# Side-chain requirements of a minibinder against VapC2

The target is the antibacterial toxin VapC2 from Actinomycetes.

Target sequence: MHLSTVTRLELGFSARSGDVGREAFGLPPLSLMPIEHLTPAMEDRAFEVQMLLADRGHHRAPSIPDLLIAATAEKVGLTVLAVDKDFDLIAEITGQPVEMLELV

Starting binder: EEEEEEEEEEEEKEALQILKQLAKRYGVDVDPGSSAEEAAIALARNPSFLSPSPPPPILFAKFKPPVLFLLFEILQRAYIAALQ

Modelled complex:
């Protein structure tokens, strides 16, 4: 189970303070999760996918973080675990595996 | 005040649903009546849960940030309990 640097920032957004955030990331399970950094290939792929979505009129549905997360997973060969259906739009273009959780 | 309590209960239900679906994905038995903590402990004891192994490893994508933070707090407590 891996985190992107984008998801790491989103987790940090929820931290009450810098001390709380640093402590959480220093303890299991977060300390045990591999961090996948953005590469130039991932960044370029995110833009390519954005333009392909634009061709279908969908480029504003996925957020910019979603594009980066999906490109990270695609290039590393990971399955995206998400509750956000916008990853299905991305997968229609890339064919990458996405596992959608049902929150009902 | 009541709205705040409803949001916290909903976030806890979402975290529990995520834990149960992760347990299912990793083949971890979790009773239907299990609490979030019980499900998290079962996952924490599974050697494959956080290891880079087949079947295809997952990348956590975007969840609601409060739900994701709560999920990791529950898992953190479970990992500490599993060491005892």
């Amino acid at each position: 189970m891996h985190l992107s640097t984008v998801t790491r920032l989103e987790l940090g957004f929820s931290a009450r303070s810098g001390d709380v955030g640093r402590e959480a990331f220093g303890l299991p399970p977060l300390s045990l999760m591999p961090i996948e950094h953005l590469t130039p290939a991932m960044e370029d792929r995110a833009f390519e996918v954005q333009m392909l979505l634009a061709d279908r009129g969908h480029h504003r549905a996925p957020s910019i973080p979603d594009l980066l997360i999906a490109a990270t997973a695609e290039k590393v060969g990971l399955t995206v675990l998400a509750v956000d259906k916008d990853f299905d739009l991305i997968a229609e273009i890339t064919g990458q595996p996405v596992e959608m959780l049902e929150l009902v | 005040e009541e709205e705040e309590e409803e949001e916290e209960e909903e976030e806890e239900k979402e975290a529990l649903q995520i834990l149960k679906q992760l347990a299912k994905r990793y083949g971890v038995d979790v009773d239907p009546g299990s609490s979030a903590e019980e499900a998290a402990i079962a996952l924490a004891r599974n050697p494959s849960f956080l290891s880079p192994s087949p079947p295809p490893p997952i990348l956590f994508a975007k969840f609601k940030p409060p739900v994701l933070f709560l999920l990791f707090e529950i898992l953190q407590r479970a990992y500490i309990a599993a060491l005892q």

All complexes described here are computed models, and all binding outcomes are predictions rather than measurements.

## Candidate 1

The binder edits Gln21→Arg, Leu50→Phe and Leu59→Ile leave predicted binding about unchanged from the starting design, which remains the baseline. Originally, Gln21 contacts target Leu101 and Glu102, while Leu50 meets target Met1, Pro29 and Leu32. Leu59, on the binder's strand, sits among target residues including Thr72, Ala73 and Leu78. The edited complex is too uncertain to compare contacts.

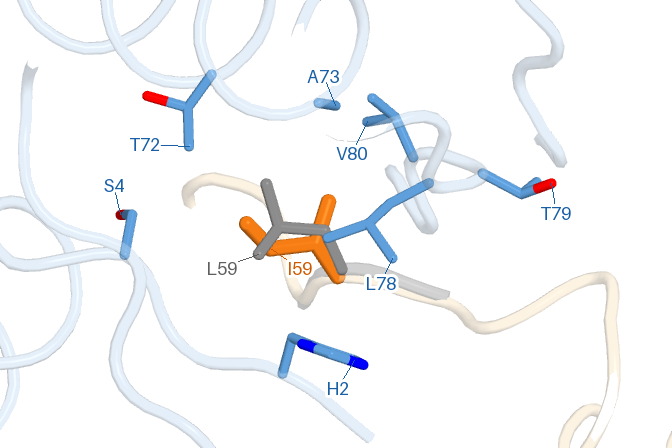
Leu59→Ile near target Thr72, Ala73 and Leu78, with the old side chain gray, the new one orange and target residues blue. Dashes in these pictures mark polar contacts in a single prediction; a bond that most other predictions lack is treated as absent in the text.

## Candidate 2

Leu59→Ile, Phe60→Trp and Tyr79→Phe together perform on a par with the baseline in silico and are not adopted. The strand keeps its backbone hydrogen bonds to target His2, Thr79 and Leu81, and the larger Trp60 also reaches target Leu3. In binder helix 3, Phe79 still rests on target Pro28 and Pro29, suggesting that this contact needs no hydroxyl.

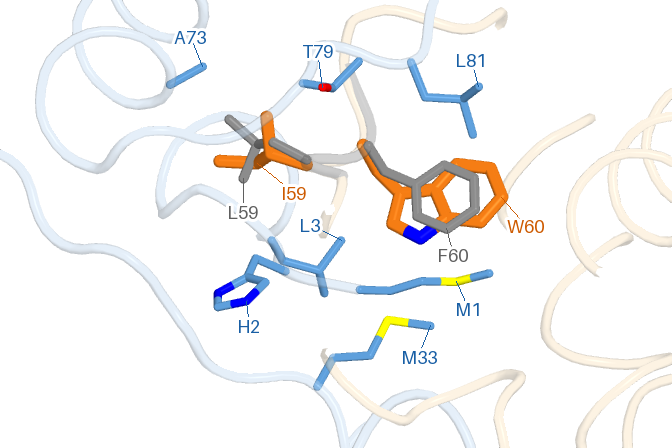
Leu59→Ile and Phe60→Trp beside target His2, Leu3 and Leu81.

## Candidate 3

Pairing Leu59→Ile with Phe63→Ile is expected to make little difference, so the baseline stands. The original Phe63, in a binder loop, lies against hydrophobic target residues Leu81, Ala82, Val83 and Leu101. Neither isoleucine can be placed reliably.

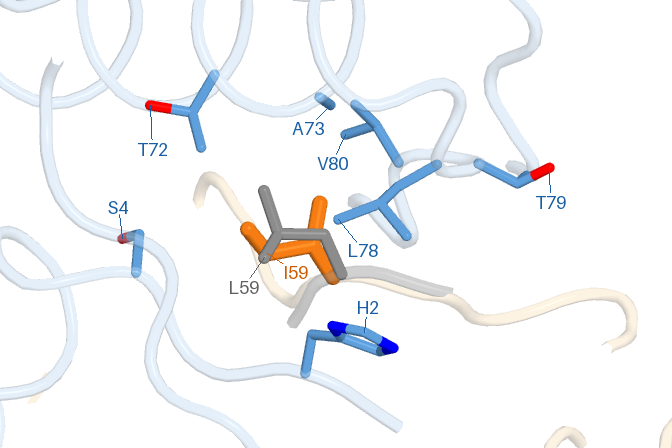
Leu59→Ile beside target His2, Ser4 and Leu78.

## Candidate 4

With Leu59→Gln and Gln76→Tyr, predicted binding is reduced, and both edits are dropped. Baseline Gln76, in helix 3, touches target Leu27, but the new contacts are unresolved. Burying a polar amide in Leu59's largely hydrophobic site may be costly, although the edits cannot be separated.

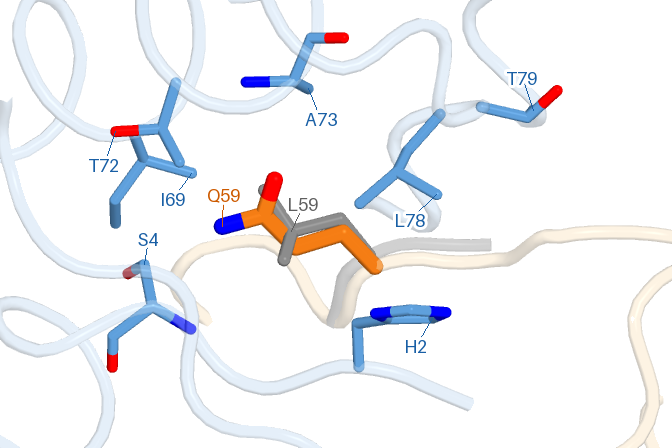
Leu59→Gln among target Ile69, Ala73 and Leu78.

## Candidate 5

The candidate carrying Leu22→Met and Tyr79→Asp underperforms in silico and is set aside. Leu22, in binder helix 1, only grazes target Met1 and Leu81, whereas Tyr79 covers target Pro28 and Pro29. A short, charged aspartate probably suits those nonpolar rings poorly, but no dependable model of the complex confirms this.

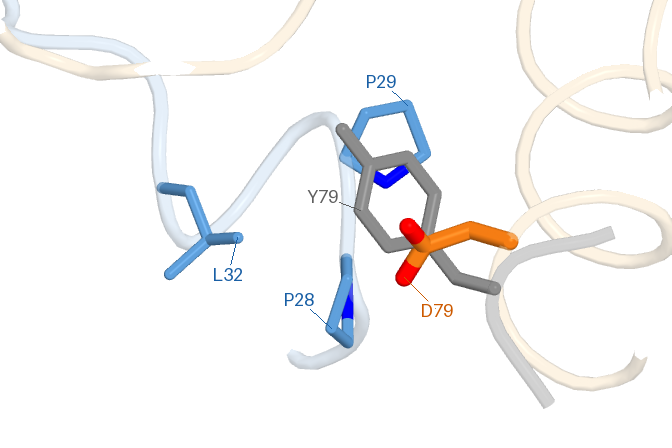
Tyr79→Asp near target Pro28, Pro29 and Leu32.

## Candidate 6

Pro56→Asp alone is expected to enhance affinity, and this candidate becomes the baseline. The loop proline makes only marginal contact with target Thr79, whereas Asp56 forms backbone hydrogen bonds with target Met1 and His2. Replacing proline frees the backbone and supplies an amide hydrogen, which may matter more than the charge.

Elsewhere, binder Pro55 gains target His2 and Pro34, and binder Leu59 gains target Ile69. Some packing by binder Ile18, Phe49 and Pro57 is lost.

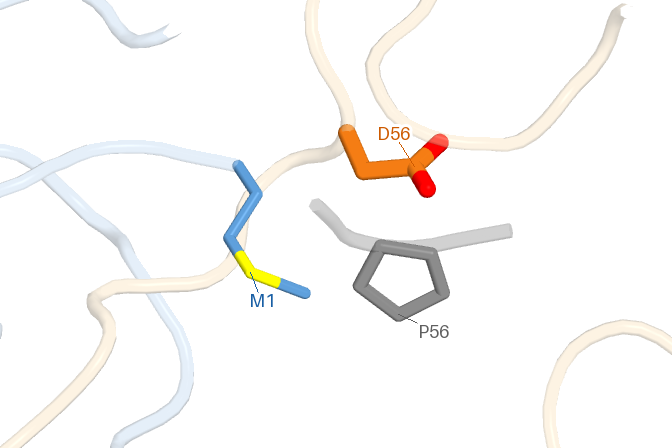
Pro56→Asp beside target Met1, with the old binder superimposed on the new pose.

## Candidate 7

On its own, Leu59→Ile is expected to reduce affinity, so leucine stays. Isoleucine preserves the backbone bonds and gains target Val80 but loses target Ile69 and Thr72. Branching nearer the backbone plausibly fits this pocket less well. The starting design lacks the contact with target Ile69, which may explain why earlier combinations tolerate the edit.

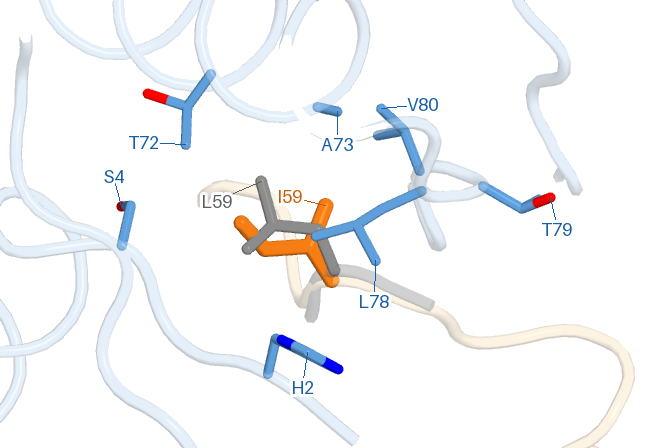
Leu59→Ile beside target Thr72, Leu78 and Val80.

## Candidate 8

Combining Leu59→Ile with Gln76→Asn is expected to hurt, and neither edit is kept. Asn76 retains target Leu27 and adds a hydrogen bond to the backbone of target Pro28. Ile59 again misses target Ile69 and Thr72, a loss that the new bond apparently does not offset.

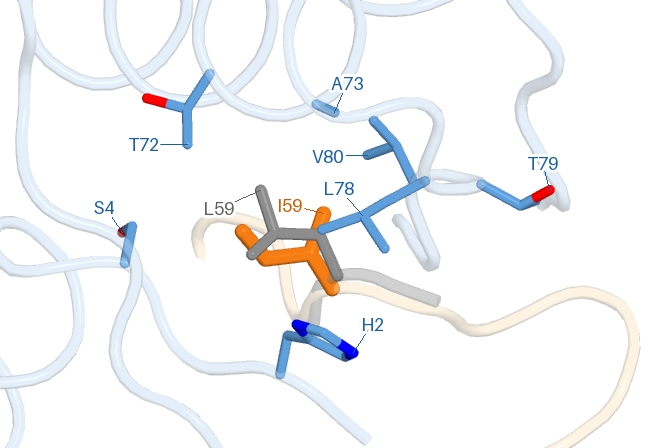
Leu59→Ile near target Thr72, Ala73 and Thr79.

## Candidate 9

Predicted binding is reduced by Leu59→Ile, Lys62→Arg and Phe63→Ile together, leaving the baseline in place. In the loop after the strand, Arg62 replaces a loosely engaged lysine and forms a salt bridge with target Asp66. Ile63 touches target Leu101, whereas this baseline's Phe63 has no stable partner. Ile59, however, loses target His2, Leu3, Ile69, Thr72 and Ala73, which may outweigh those gains.

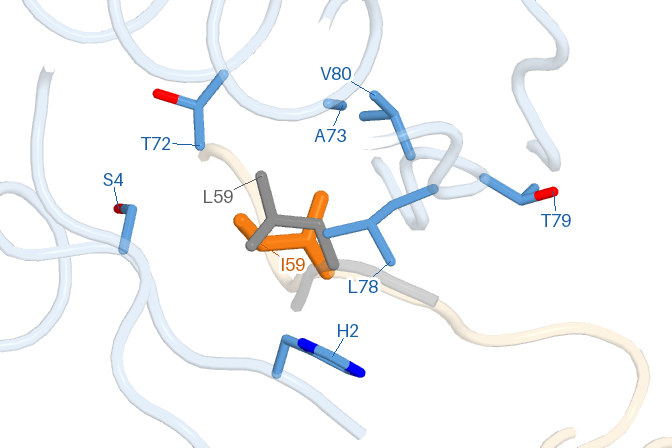
Leu59→Ile among target Ser4, Leu78 and Val80.

## Candidate 10

With Phe60→Trp, Lys62→Arg and Ala82→Leu, the binder outperforms the baseline in silico, and all three edits are carried forward. Trp60 keeps the packing against target Met1, Leu3, Met33 and Leu81 and adds a backbone hydrogen bond to target Thr7. Arg62 lies along target Glu10, Pro65 and Ile69 and forms a salt bridge with target Asp66. Binder position 82 has no persistent contact before or after.

Arginine's long reach and positive charge seem suited to this acidic patch, but no edit can be credited individually.

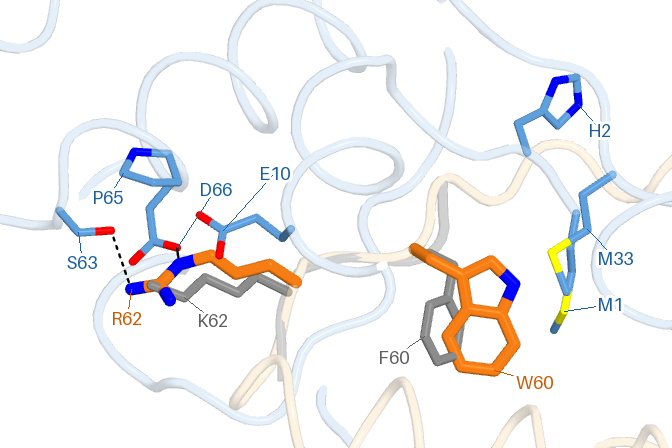
Phe60→Trp and Lys62→Arg near target Met1, Glu10, Met33 and Asp66.

## Candidate 11

Asp56→His, Leu59→Ile and Phe63→Ile are expected to reduce affinity sharply and are discarded. His56 loses the backbone bonds to target Met1 and His2, so merely avoiding proline here seems insufficient. Ile59 gives up target Ile69, while Ile63 keeps target Val83 but loses target Leu81 and Ala82. Disturbing the strand and both flanking loops together may explain the large effect.

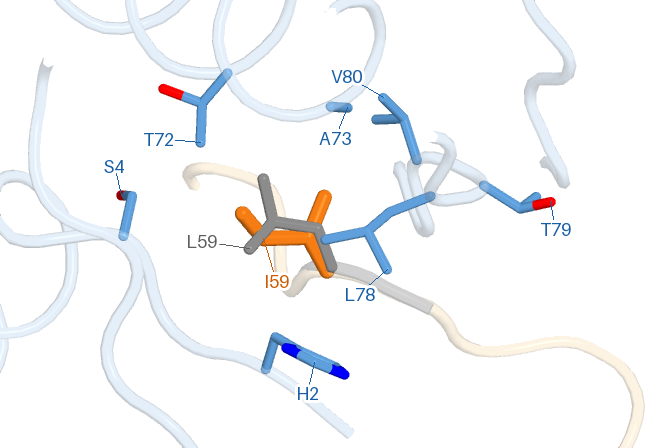
Leu59→Ile beside target His2, Thr72 and Val80.

## Candidate 12

The single edit Tyr79→Lys greatly reduces predicted binding, so tyrosine is retained. Its ring spans target Pro28, Pro29 and Leu32, of which lysine reaches only Pro28. Binder Leu50 also loses target Leu32. Together with the phenylalanine and aspartate candidates, this suggests that the patch favors a broad aromatic face over a charged side chain.

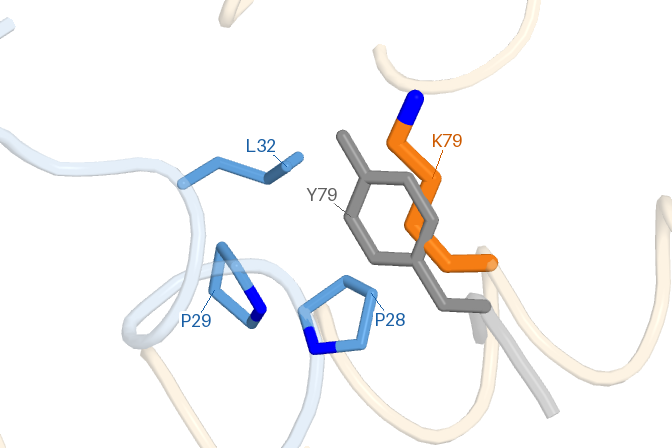
Tyr79→Lys beside target Pro28, Pro29 and Leu32.

## Candidate 13

Gln21→Glu with Phe63→Met underperforms in silico, and the baseline holds. Glu21 keeps the packing on target Leu101 and Glu102, although its charge may repel the latter. Met63 retains target Val83 but loses target Leu81 and Ala82, perhaps because a flexible chain covers less than a ring. Either edit could be responsible.

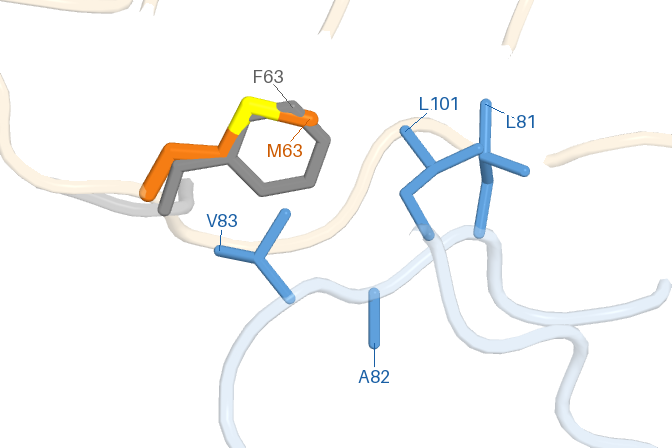
Phe63→Met among target Leu81, Ala82, Val83 and Leu101.

## Candidate 14

Predicted binding is improved by Lys13→Arg and Ala61→Gly, and both enter the baseline. Binder position 13, in helix 1, makes no lasting target contact with either side chain. Gly61, just past the strand, keeps the backbone bond to target Leu81 but gives up alanine's packing on target Ala82 and Phe87.

Binder Arg62 now reaches target Phe87, and binder Pro65 regains a backbone hydrogen bond to target Ser14. Glycine may give the loop room to settle, but other contacts are lost, and its effect is not isolated.

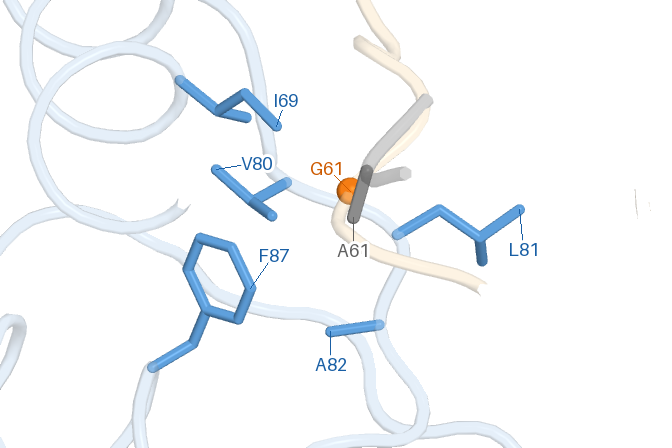
Ala61→Gly near target Leu81, Ala82 and Phe87.

## Candidate 15

Leu59→Ile together with Gln76→Leu is expected to hurt severely, and neither is adopted. Ile59 again loses target Ile69, and binder Pro55 loses target His2 and Pro34. Leu76 keeps target Leu27 and adds target Pro28. These modest shifts do not readily explain so large a decline.

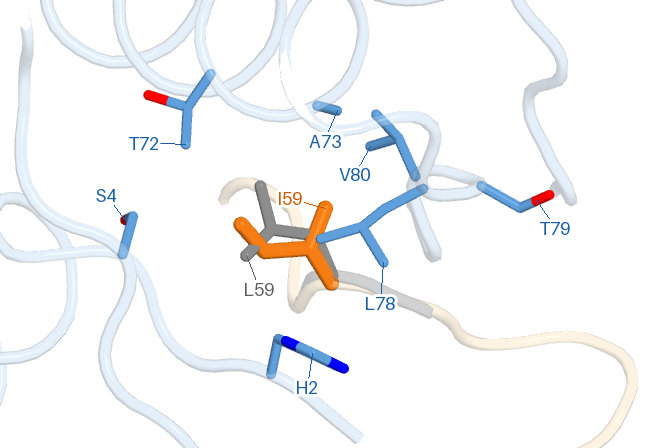
Leu59→Ile near target His2, Ala73 and Val80.

## Candidate 16

Glu12→Lys leaves predicted binding essentially unchanged and is not carried forward. Neither side chain at this helix 1 position engages the target consistently, which probably explains why reversing the charge matters little.

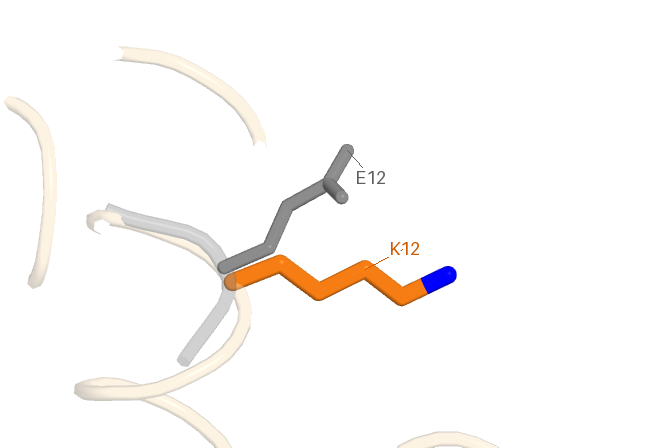
Glu12→Lys, with no target residue close enough to be drawn.

## The final design and what the target favors

Candidate 14 is the best design overall and far outperforms the start in silico. It carries Lys13→Arg, Pro56→Asp, Phe60→Trp, Ala61→Gly, Lys62→Arg and Ala82→Leu.

Final binder: EEEEEEEEEEEEREALQILKQLAKRYGVDVDPGSSAEEAAIALARNPSFLSPSPPDPILWGRFKPPVLFLLFEILQRAYIALLQ

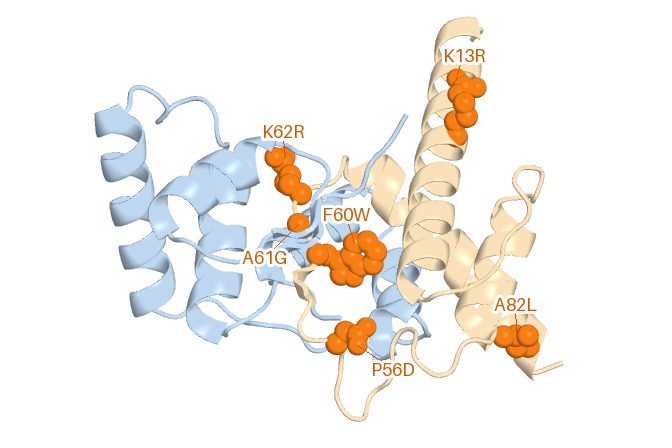
The final complex, with the target pale blue, the binder pale orange and side chains that differ from the start as orange spheres.

The predictions favor a binder whose residues 56–61 form backbone hydrogen bonds with target Met1, His2, Thr79 and Leu81. Within that segment they favor aspartate at 56, the only gain traced to a single edit, leucine at 59 reaching target Ile69, and an aromatic residue at 60. Glycine at 61 and arginine at 62, which pairs with target Glu10 and Asp66, are supported only in combination with other edits.

Around this core, the models favor a ring at binder position 63 against target Leu81 and Val83, and another at 79 across target Pro28, Pro29 and Leu32. Binder Leu68, Phe69 and Phe72 pack around target Leu11, and helix 1 lies along the target's C-terminal residues, though these contacts are largely untested.

The predictions argue against a charge at binder position 79 and against isoleucine at 59. More tentatively, because they appear only in combinations, they disfavor glutamine at 59, histidine at 56, glutamate at 21, nonaromatic residues at 63 and replacements of Gln76.